# Changing a minibinder against a DUF3168 domain-containing protein

Target sequence: MQIESILRAILVTDPDVAAIIGSRAYQGQLPREPTFPAIVYQMISRPQDGLTGIVQARMQYTCMAESWREAADLADAVRCALHGYRGVQDGARIEYIQYAGQHDDYDETTGIHWIPVDVIVTYLEET

Starting minibinder: MEFLYEDDELGIRAVGKPMPKDEEGRYRLDVLVRLRDGSEIRATLYDEYNAAHLRQRFDLFMWKVRRAVR

Backbone model:
Amino acid sequence: MQIESILRAILVTDPDVAAIIGSRAYQGQLPREPTFPAIVYQMISRPQDGLTGIVQARMQYTCMAESWREAADLADAVRCALHGYRGVQDGARIEYIQYAGQHDDYDETTGIHWIPVDVIVTYLEET
Amino acid sequence: MEFLYEDDELGIRAVGKPMPKDEEGRYRLDVLVRLRDGSEIRATLYDEYNAAHLRQRFDLFMWKVRRAVR
């Protein structure tokens, strides 16, 4: 299972995140008929140490909602669910997830507030 | 490279083409939508932060188009 899927599972099973979005976390693109609030996520970079095999992936979780308050609440829940996480899941050992910041944005054409939340995931893939 | 959208039930076809950044350094996507009646909608979408967000900009724009067509 790829790290993106493992991280998605962490988010949608976290009680605080699930209370806001249920299972509405999507890789790369929104569904055609989206319901908000929701998360769209992607991997920004995936540098890997050639000696240790340790990966430090930059992941971005864009928290989308019809109001700024809802987007901010979701961003806080994502940060709390991921920052400091350690664990072994489905073929990956996650050493540490570190919150790396966020920005407020807005889509004027739809009125959807965006808060991309960046994390750095340090992990080792198991073969 | 290009973003494709197709909805046969609503009669919508669209393509989004990433373009060079504008003068302000924004990432840019040109969108052409063709509707069943042959009419076209042209739009340019922007993102200040990164090219990957152009996909979500396209997704949101097409969501707006779907609501307008329904």

All structures here are computed models, and every effect on binding is a prediction drawn from them rather than a measurement.

## Step 1: D59->E, L60->F, K64->A, R66->E

Predicted binding strength for this variant is far lower than for the starting design, which remains the baseline. No reliable complex emerges, so only the old contacts can guide us. On the binder's helix, L60 nestles among target L30, D107, I112 and W114, while D59 and K64 hydrogen-bond to the target backbone at L30 and T109. Phenylalanine may crowd the leucine's site, and alanine lacks lysine's reach, but the changes cannot be judged separately.

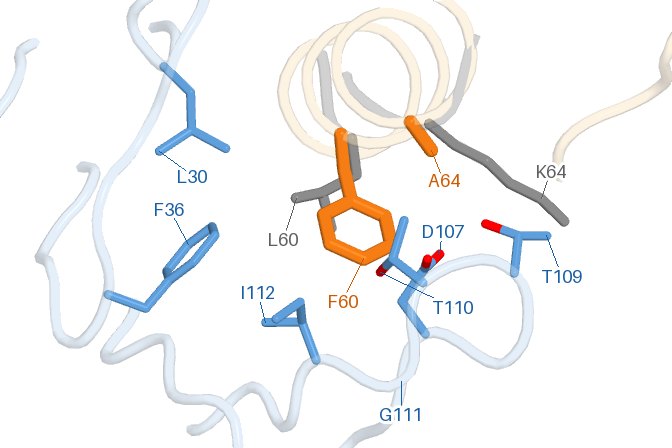
L60->F and K64->A laid onto the earlier pose near target L30, T109 and I112, with old side chains gray, new ones orange and target residues blue. Only one of the repeated predictions is pictured each time, with dashes for its possible hydrogen bonds; only those that persist from model to model count as bonds in the text.

## Step 2: Y5->F, K17->R, M19->G, A52->E

The computed effect on binding is unfavorable, and the baseline stays. On the binder's first strand, F5 rests against target R32 as the tyrosine did. In the helix, E52 keeps the alanine's contact with target Q42 and also reaches I44. Binder positions 17 and 19 have no lasting hold on the target before or after, so the contacts leave the decline unexplained.

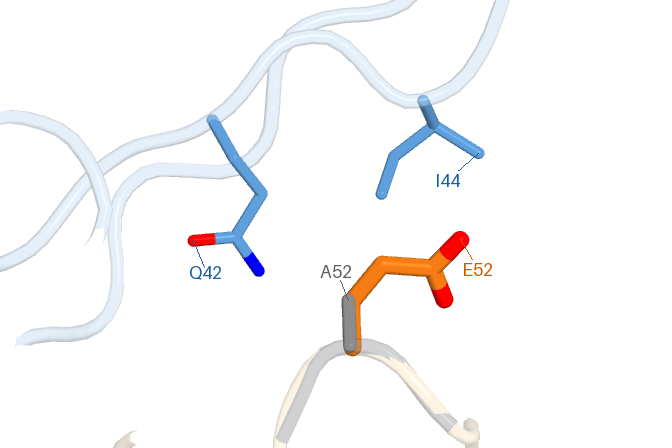
A52->E beside target Q42 and I44.

## Step 3: D7->S, D59->I

This variant is predicted to be affinity-lowering and is set aside without a dependable pose. Neutral serine cannot reproduce the salt bridge from binder D7, on the first strand, to target R32. Isoleucine has no polar group to take over the hydrogen bond from binder D59 to the backbone of target L30. Either loss could loosen the grip on this target loop.

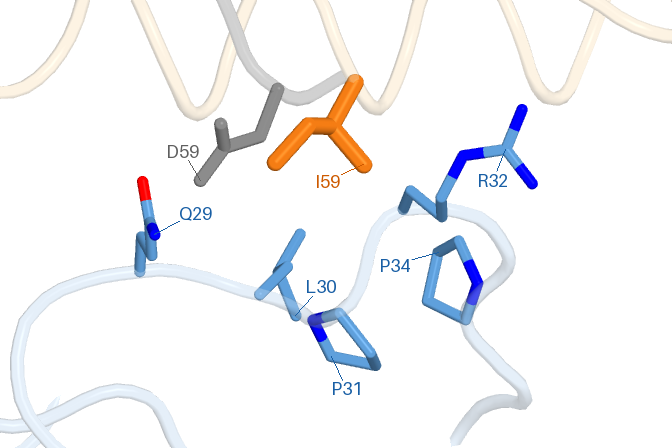
D59->I near target Q29, L30 and R32.

## Step 4: Y49->N, R55->T, R57->I, D59->F

Modelled binding is much weaker than for the baseline, which is kept, and the variant's placement is uncertain. Binder R57 forms salt bridges with target D105 and D107, hydrogen-bonds to the Y106 backbone and lies against W114. Isoleucine offers neither the charge nor the hydrogen bond. That is a plausible cost, though the binder also gives up Y49, R55 and D59, which touch target H103, Q29 and L30 respectively.

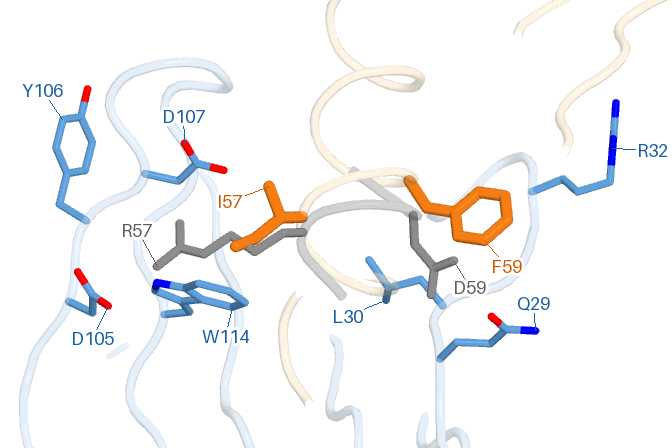
R57->I and D59->F with target L30, D105, D107 and W114.

## Step 5: Y49->I, R66->Y

The pair has an unfavorable predicted effect on binding and is not adopted. In a binder loop, Y49 spans target H103 and D105, whereas the smaller isoleucine reaches only H103. Late in the helix, Y66 removes a positive charge near target R32, but trades a salt bridge with target E33 for packing and a hydrogen bond. The lost surface and charge pair may outweigh the relief from repulsion.

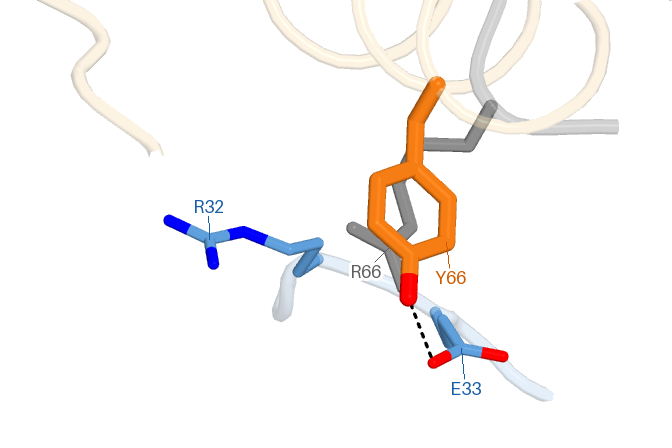
R66->Y next to target R32 and E33.

## Step 6: E6->D, R57->Y, K64->E, R66->H

These changes are computed to be strongly affinity-lowering, with no trustworthy pose, and the baseline holds. Tyrosine at binder position 57 cannot balance the charges of target D105 and D107. K64->E also puts an acid beside target T109, on the same stretch of chain, so poorer charge matching is a reasonable suspect. The parts played by binder positions 6 and 66, both formerly touching target R32, are unresolved.

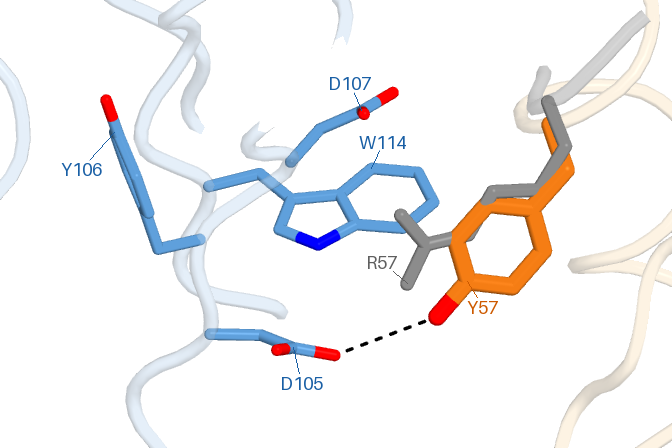
R57->Y by target D105, Y106, D107 and W114.

## Step 7: D47->R, Y49->T, L60->T, W63->A

Predicted binding falls far below the baseline, and the variant, which cannot be placed with confidence, is dropped. Binder W63 covers target P34, F36, T110 and I112, adjoining the patch under binder L60. Alanine and threonine probably leave much of this largely nonpolar surface bare. Binder D47->R might ease repulsion from target D105, but any benefit is hidden among the other changes.

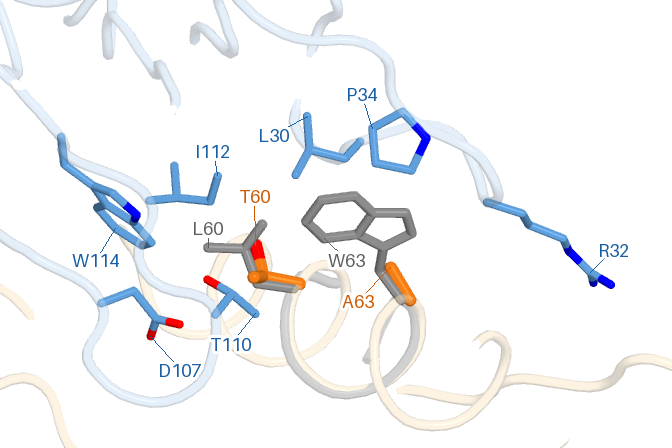
L60->T and W63->A laid onto the earlier pose near target L30, P34, I112 and W114.

## Step 8: N50->L, A52->E

The modelled effect on binding is favorable, and both changes enter the baseline. In the loop before the helix, binder N50 gives up a hydrogen bond to target Q60, and the leucine only grazes Q60 and I44. Binder E52 just brushes target Q42. These light contacts do not account for the gain. A52->E also appears in the weaker variant of step 2, so its own worth is uncertain.

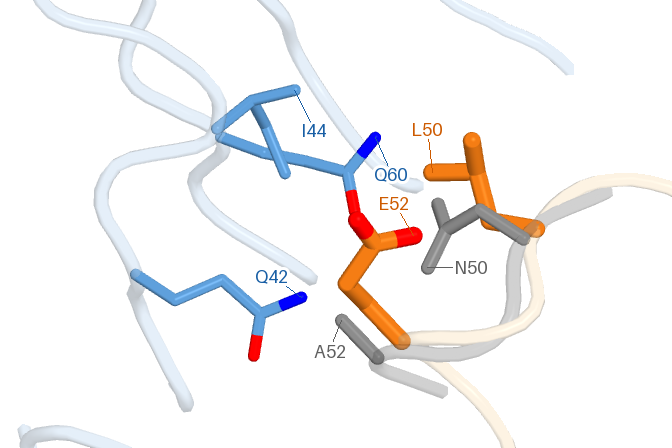
N50->L and A52->E near target Q42, I44 and Q60.

## Step 9: E52->S, R70->A

This variant is predicted to be roughly affinity-preserving, and the baseline is unchanged. Binder S52 gains a hydrogen bond to target Q42, while binder Q56 loses its own to the same residue. At the binder's C-terminus, alanine abandons the salt bridge from R70 to target E33. Gains and losses may cancel, or these contacts may simply matter little.

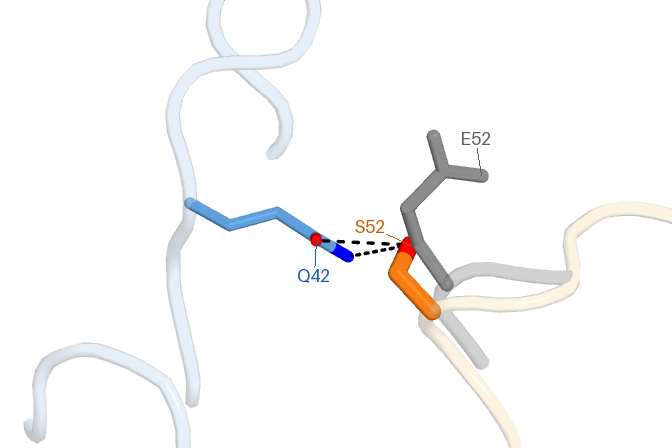
E52->S beside target Q42.

## Step 10: R55->Y, R57->W

Computed binding strength is far below that of the baseline, which stands, and no convincing complex forms. Binder R55 had leaned on target Q29, and R57 had bridged target D105 and D107. Tryptophan is bulky and uncharged, a poor partner for two carboxylates. Aliphatic and aromatic replacements of R57 have all accompanied large drops, suggesting that its charge matters, although it is never changed alone.

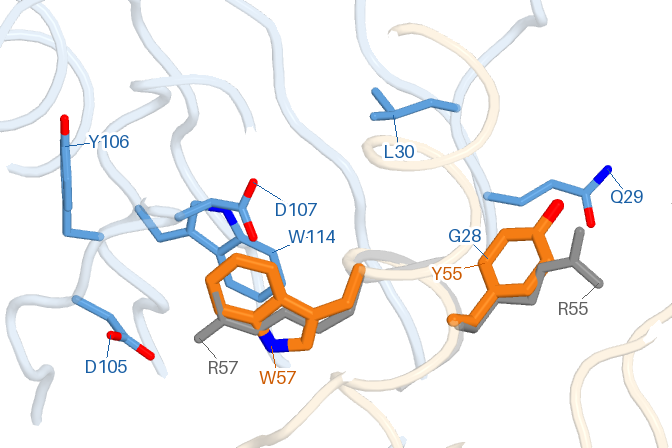
R57->W and R55->Y laid onto the earlier pose near target Q29, D105, D107 and W114.

## Step 11: Y5->F, M19->L, L50->N, E52->A

The predicted effect on binding is strongly unfavorable, and none of these changes is kept. Two of them undo step 8, near target Q42, I44 and Q60, which may explain part of the drop. The others remove the hydroxyl from binder Y5 and alter a loop residue with no steady target contact. With the pose in doubt, the size of the loss remains unexplained.

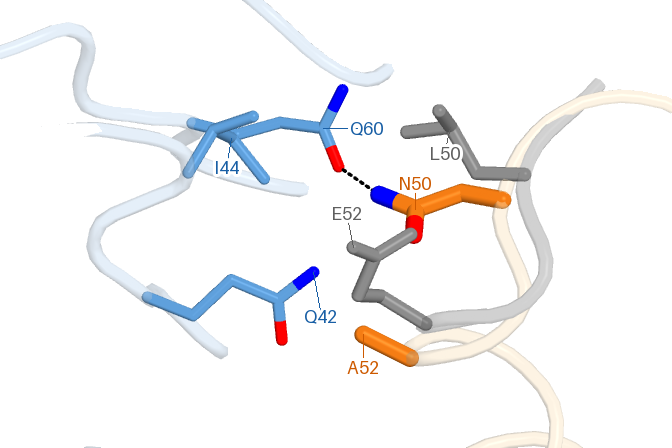
L50->N and E52->A near target Q42, I44 and Q60.

## Step 12: Y5->F, R55->Q, F61->L, R70->Q

The variant is modelled as sharply affinity-lowering and is discarded. Binder Q55 still meets target Q29 and L61 still skims T109, but F5 hardly reaches R32 and Q70 loses the salt bridge to E33. Although binder L60 and K64 gain some packing, Q56 and R57 lose their hydrogen bonds to the target backbone at G28 and Y106. This hints at a helix seated differently, for which no single change can be blamed.

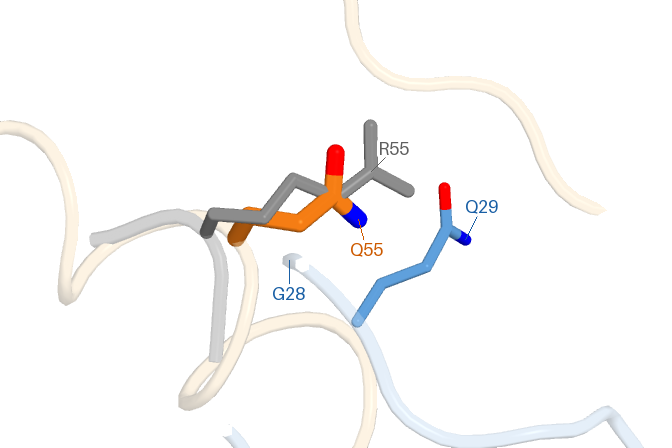
R55->Q beside target G28 and Q29.

## Step 13: Y5->F, L50->V, E52->D, L60->F

Expected binding is much weaker than for the baseline, which carries on, and the pose is unreliable. Binder positions 50 and 52, only lightly engaged before, both become shorter. L60->F again puts a rigid ring where leucine fits between target L30, I112 and W114. Crowding would agree with step 1, though Y5->F also recurs among the weaker variants.

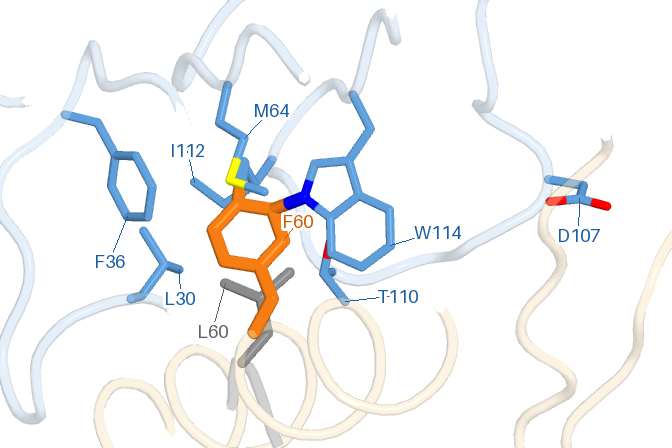
L60->F among target L30, F36, M64, I112 and W114.

## Step 14: Q56->V, R70->Q

The computed effect on binding is favorable, and the pair joins the baseline. In the helix, binder Q56 had hydrogen-bonded to target Q42 and the G28 backbone while lying against V40, M64 and W114. Valine surrenders those bonds, keeps the packing and adds target L30; binder L60 now also reaches target M64. A nonpolar side chain plausibly suits this greasy hollow better than an amide, which is costly to strip of water. Binder Q70 loses the E33 salt bridge, and its share in the result is not isolated.

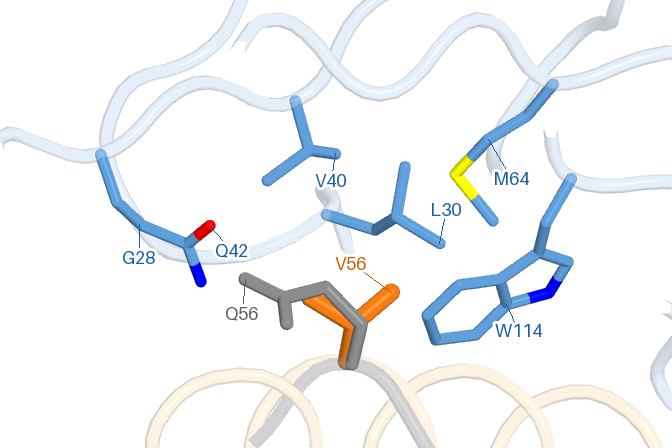
Q56->V among target L30, V40, M64 and W114.

## Step 15: D7->N, L50->A, R55->Y, D59->E

This combination is predicted to be severely affinity-lowering, gives no secure pose and is not retained. Binder N7 lacks the charge to pair with target R32, and A50 is probably too short to replace leucine against target I44. The longer E59 may misalign the hydrogen bond to the target L30 backbone. These costs cannot be separated from that of Y55, which replaces the arginine at target Q29.

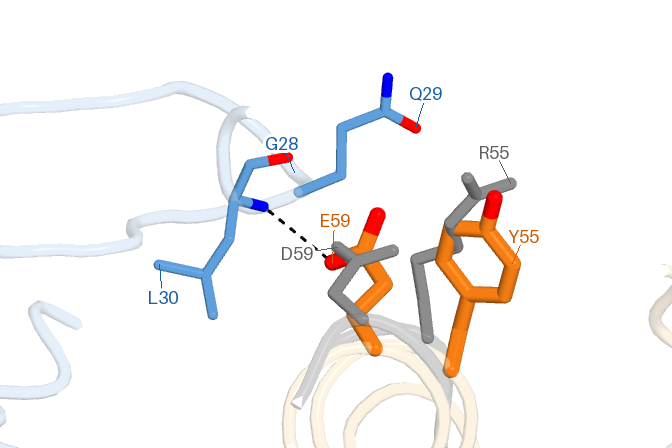
D59->E and R55->Y near target G28, Q29 and L30.

## Step 16: E6->Y, H53->N

Predicted binding strength is lower than for the baseline, which stays. Binder Y6 keeps its hydrogen bond to target R32, since that bond uses the binder's backbone. In the helix, N53 still touches target W114 but bonds to Q42, where histidine bonded to Q60. Binder R57 loses its bond to the target Y106 backbone, and W63 its contact with T110. Histidine may position the helix better.

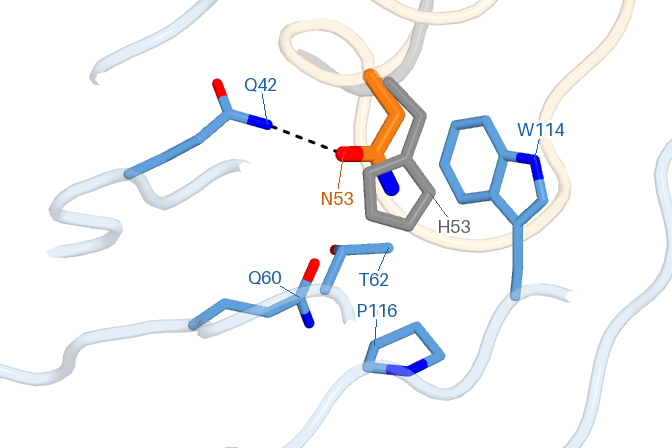
H53->N with target Q42, Q60 and W114.

## Step 17: E6->S, D7->N

The modelled effect on binding is very unfavorable, so the baseline is retained. Binder S6 preserves the backbone hydrogen bond to target R32, but N7 exchanges a salt bridge for a glancing contact. Further off, binder V56 leaves target L30 and R57 loses its bond to Y106. Acidic character on this strand probably helps anchor the binder at R32, consistent with steps 3 and 15.

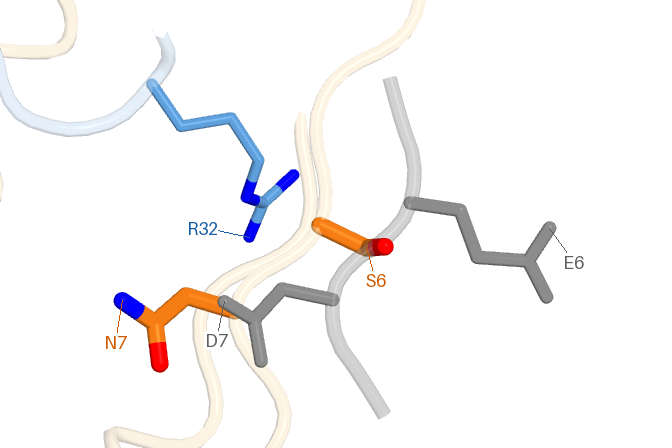
E6->S and D7->N beside target R32.

## Step 18: Y5->I, A43->R, E48->K, A68->E

This variant is predicted to be affinity-enhancing and becomes the baseline. Binder I5 no longer rests on target R32, R43 on the fourth strand only skims target T109, and K48 and E68 have no lasting target contact. Binder E6 and K64 lose their hydrogen bonds, and R66 its salt bridge to target E33. The contacts do not explain the improvement; the binder's own folding or charge distribution might contribute.

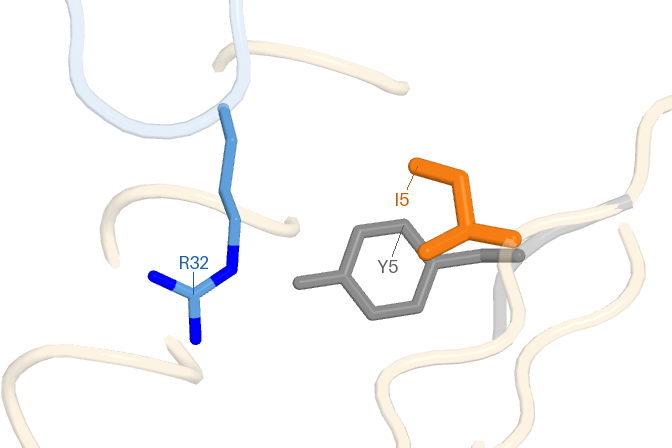
Y5->I near target R32.

## The final design

The best design overall carries the changes from steps 8, 14 and 18. Its interface is modelled with confidence, and its predicted binding is far stronger than that of the start.

Final minibinder: MEFLIEDDELGIRAVGKPMPKDEEGRYRLDVLVRLRDGSEIRRTLYDKYLAEHLRVRFDLFMWKVRREVQ

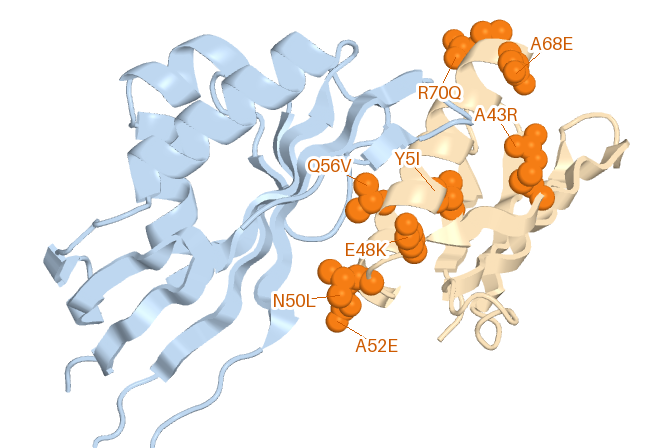
The whole final complex, with the target pale blue, the binder pale orange and side chains that differ from the start as orange spheres.

## What this target wants from a binder

The predictions favor a helix with a nonpolar face flanked by polar anchors. A compact hydrophobic residue, binder V56, suits the hollow formed by target L30, V40, M64 and W114. Leucine fits beside it at binder position 60, and the broad ring of W63 covers target P34, F36, T110 and I112.

Around this core, the models favor arginine at binder position 57 for target D105 and D107, histidine at 53 for Q60, a short acid at 59 for the L30 backbone, and tyrosine at 49 for H103 and D105. Target R32 calls for acidic partners, supplied in the final design by binder D7 and E9.

The predictions argue against neutralizing binder D7 or R57, replacing D59, enlarging or shrinking L60, and cutting back W63. Salt bridges to target E33 appear dispensable. Because every step combines changes, these preferences are inferences from patterns, and some predicted gains have no evident source at the interface.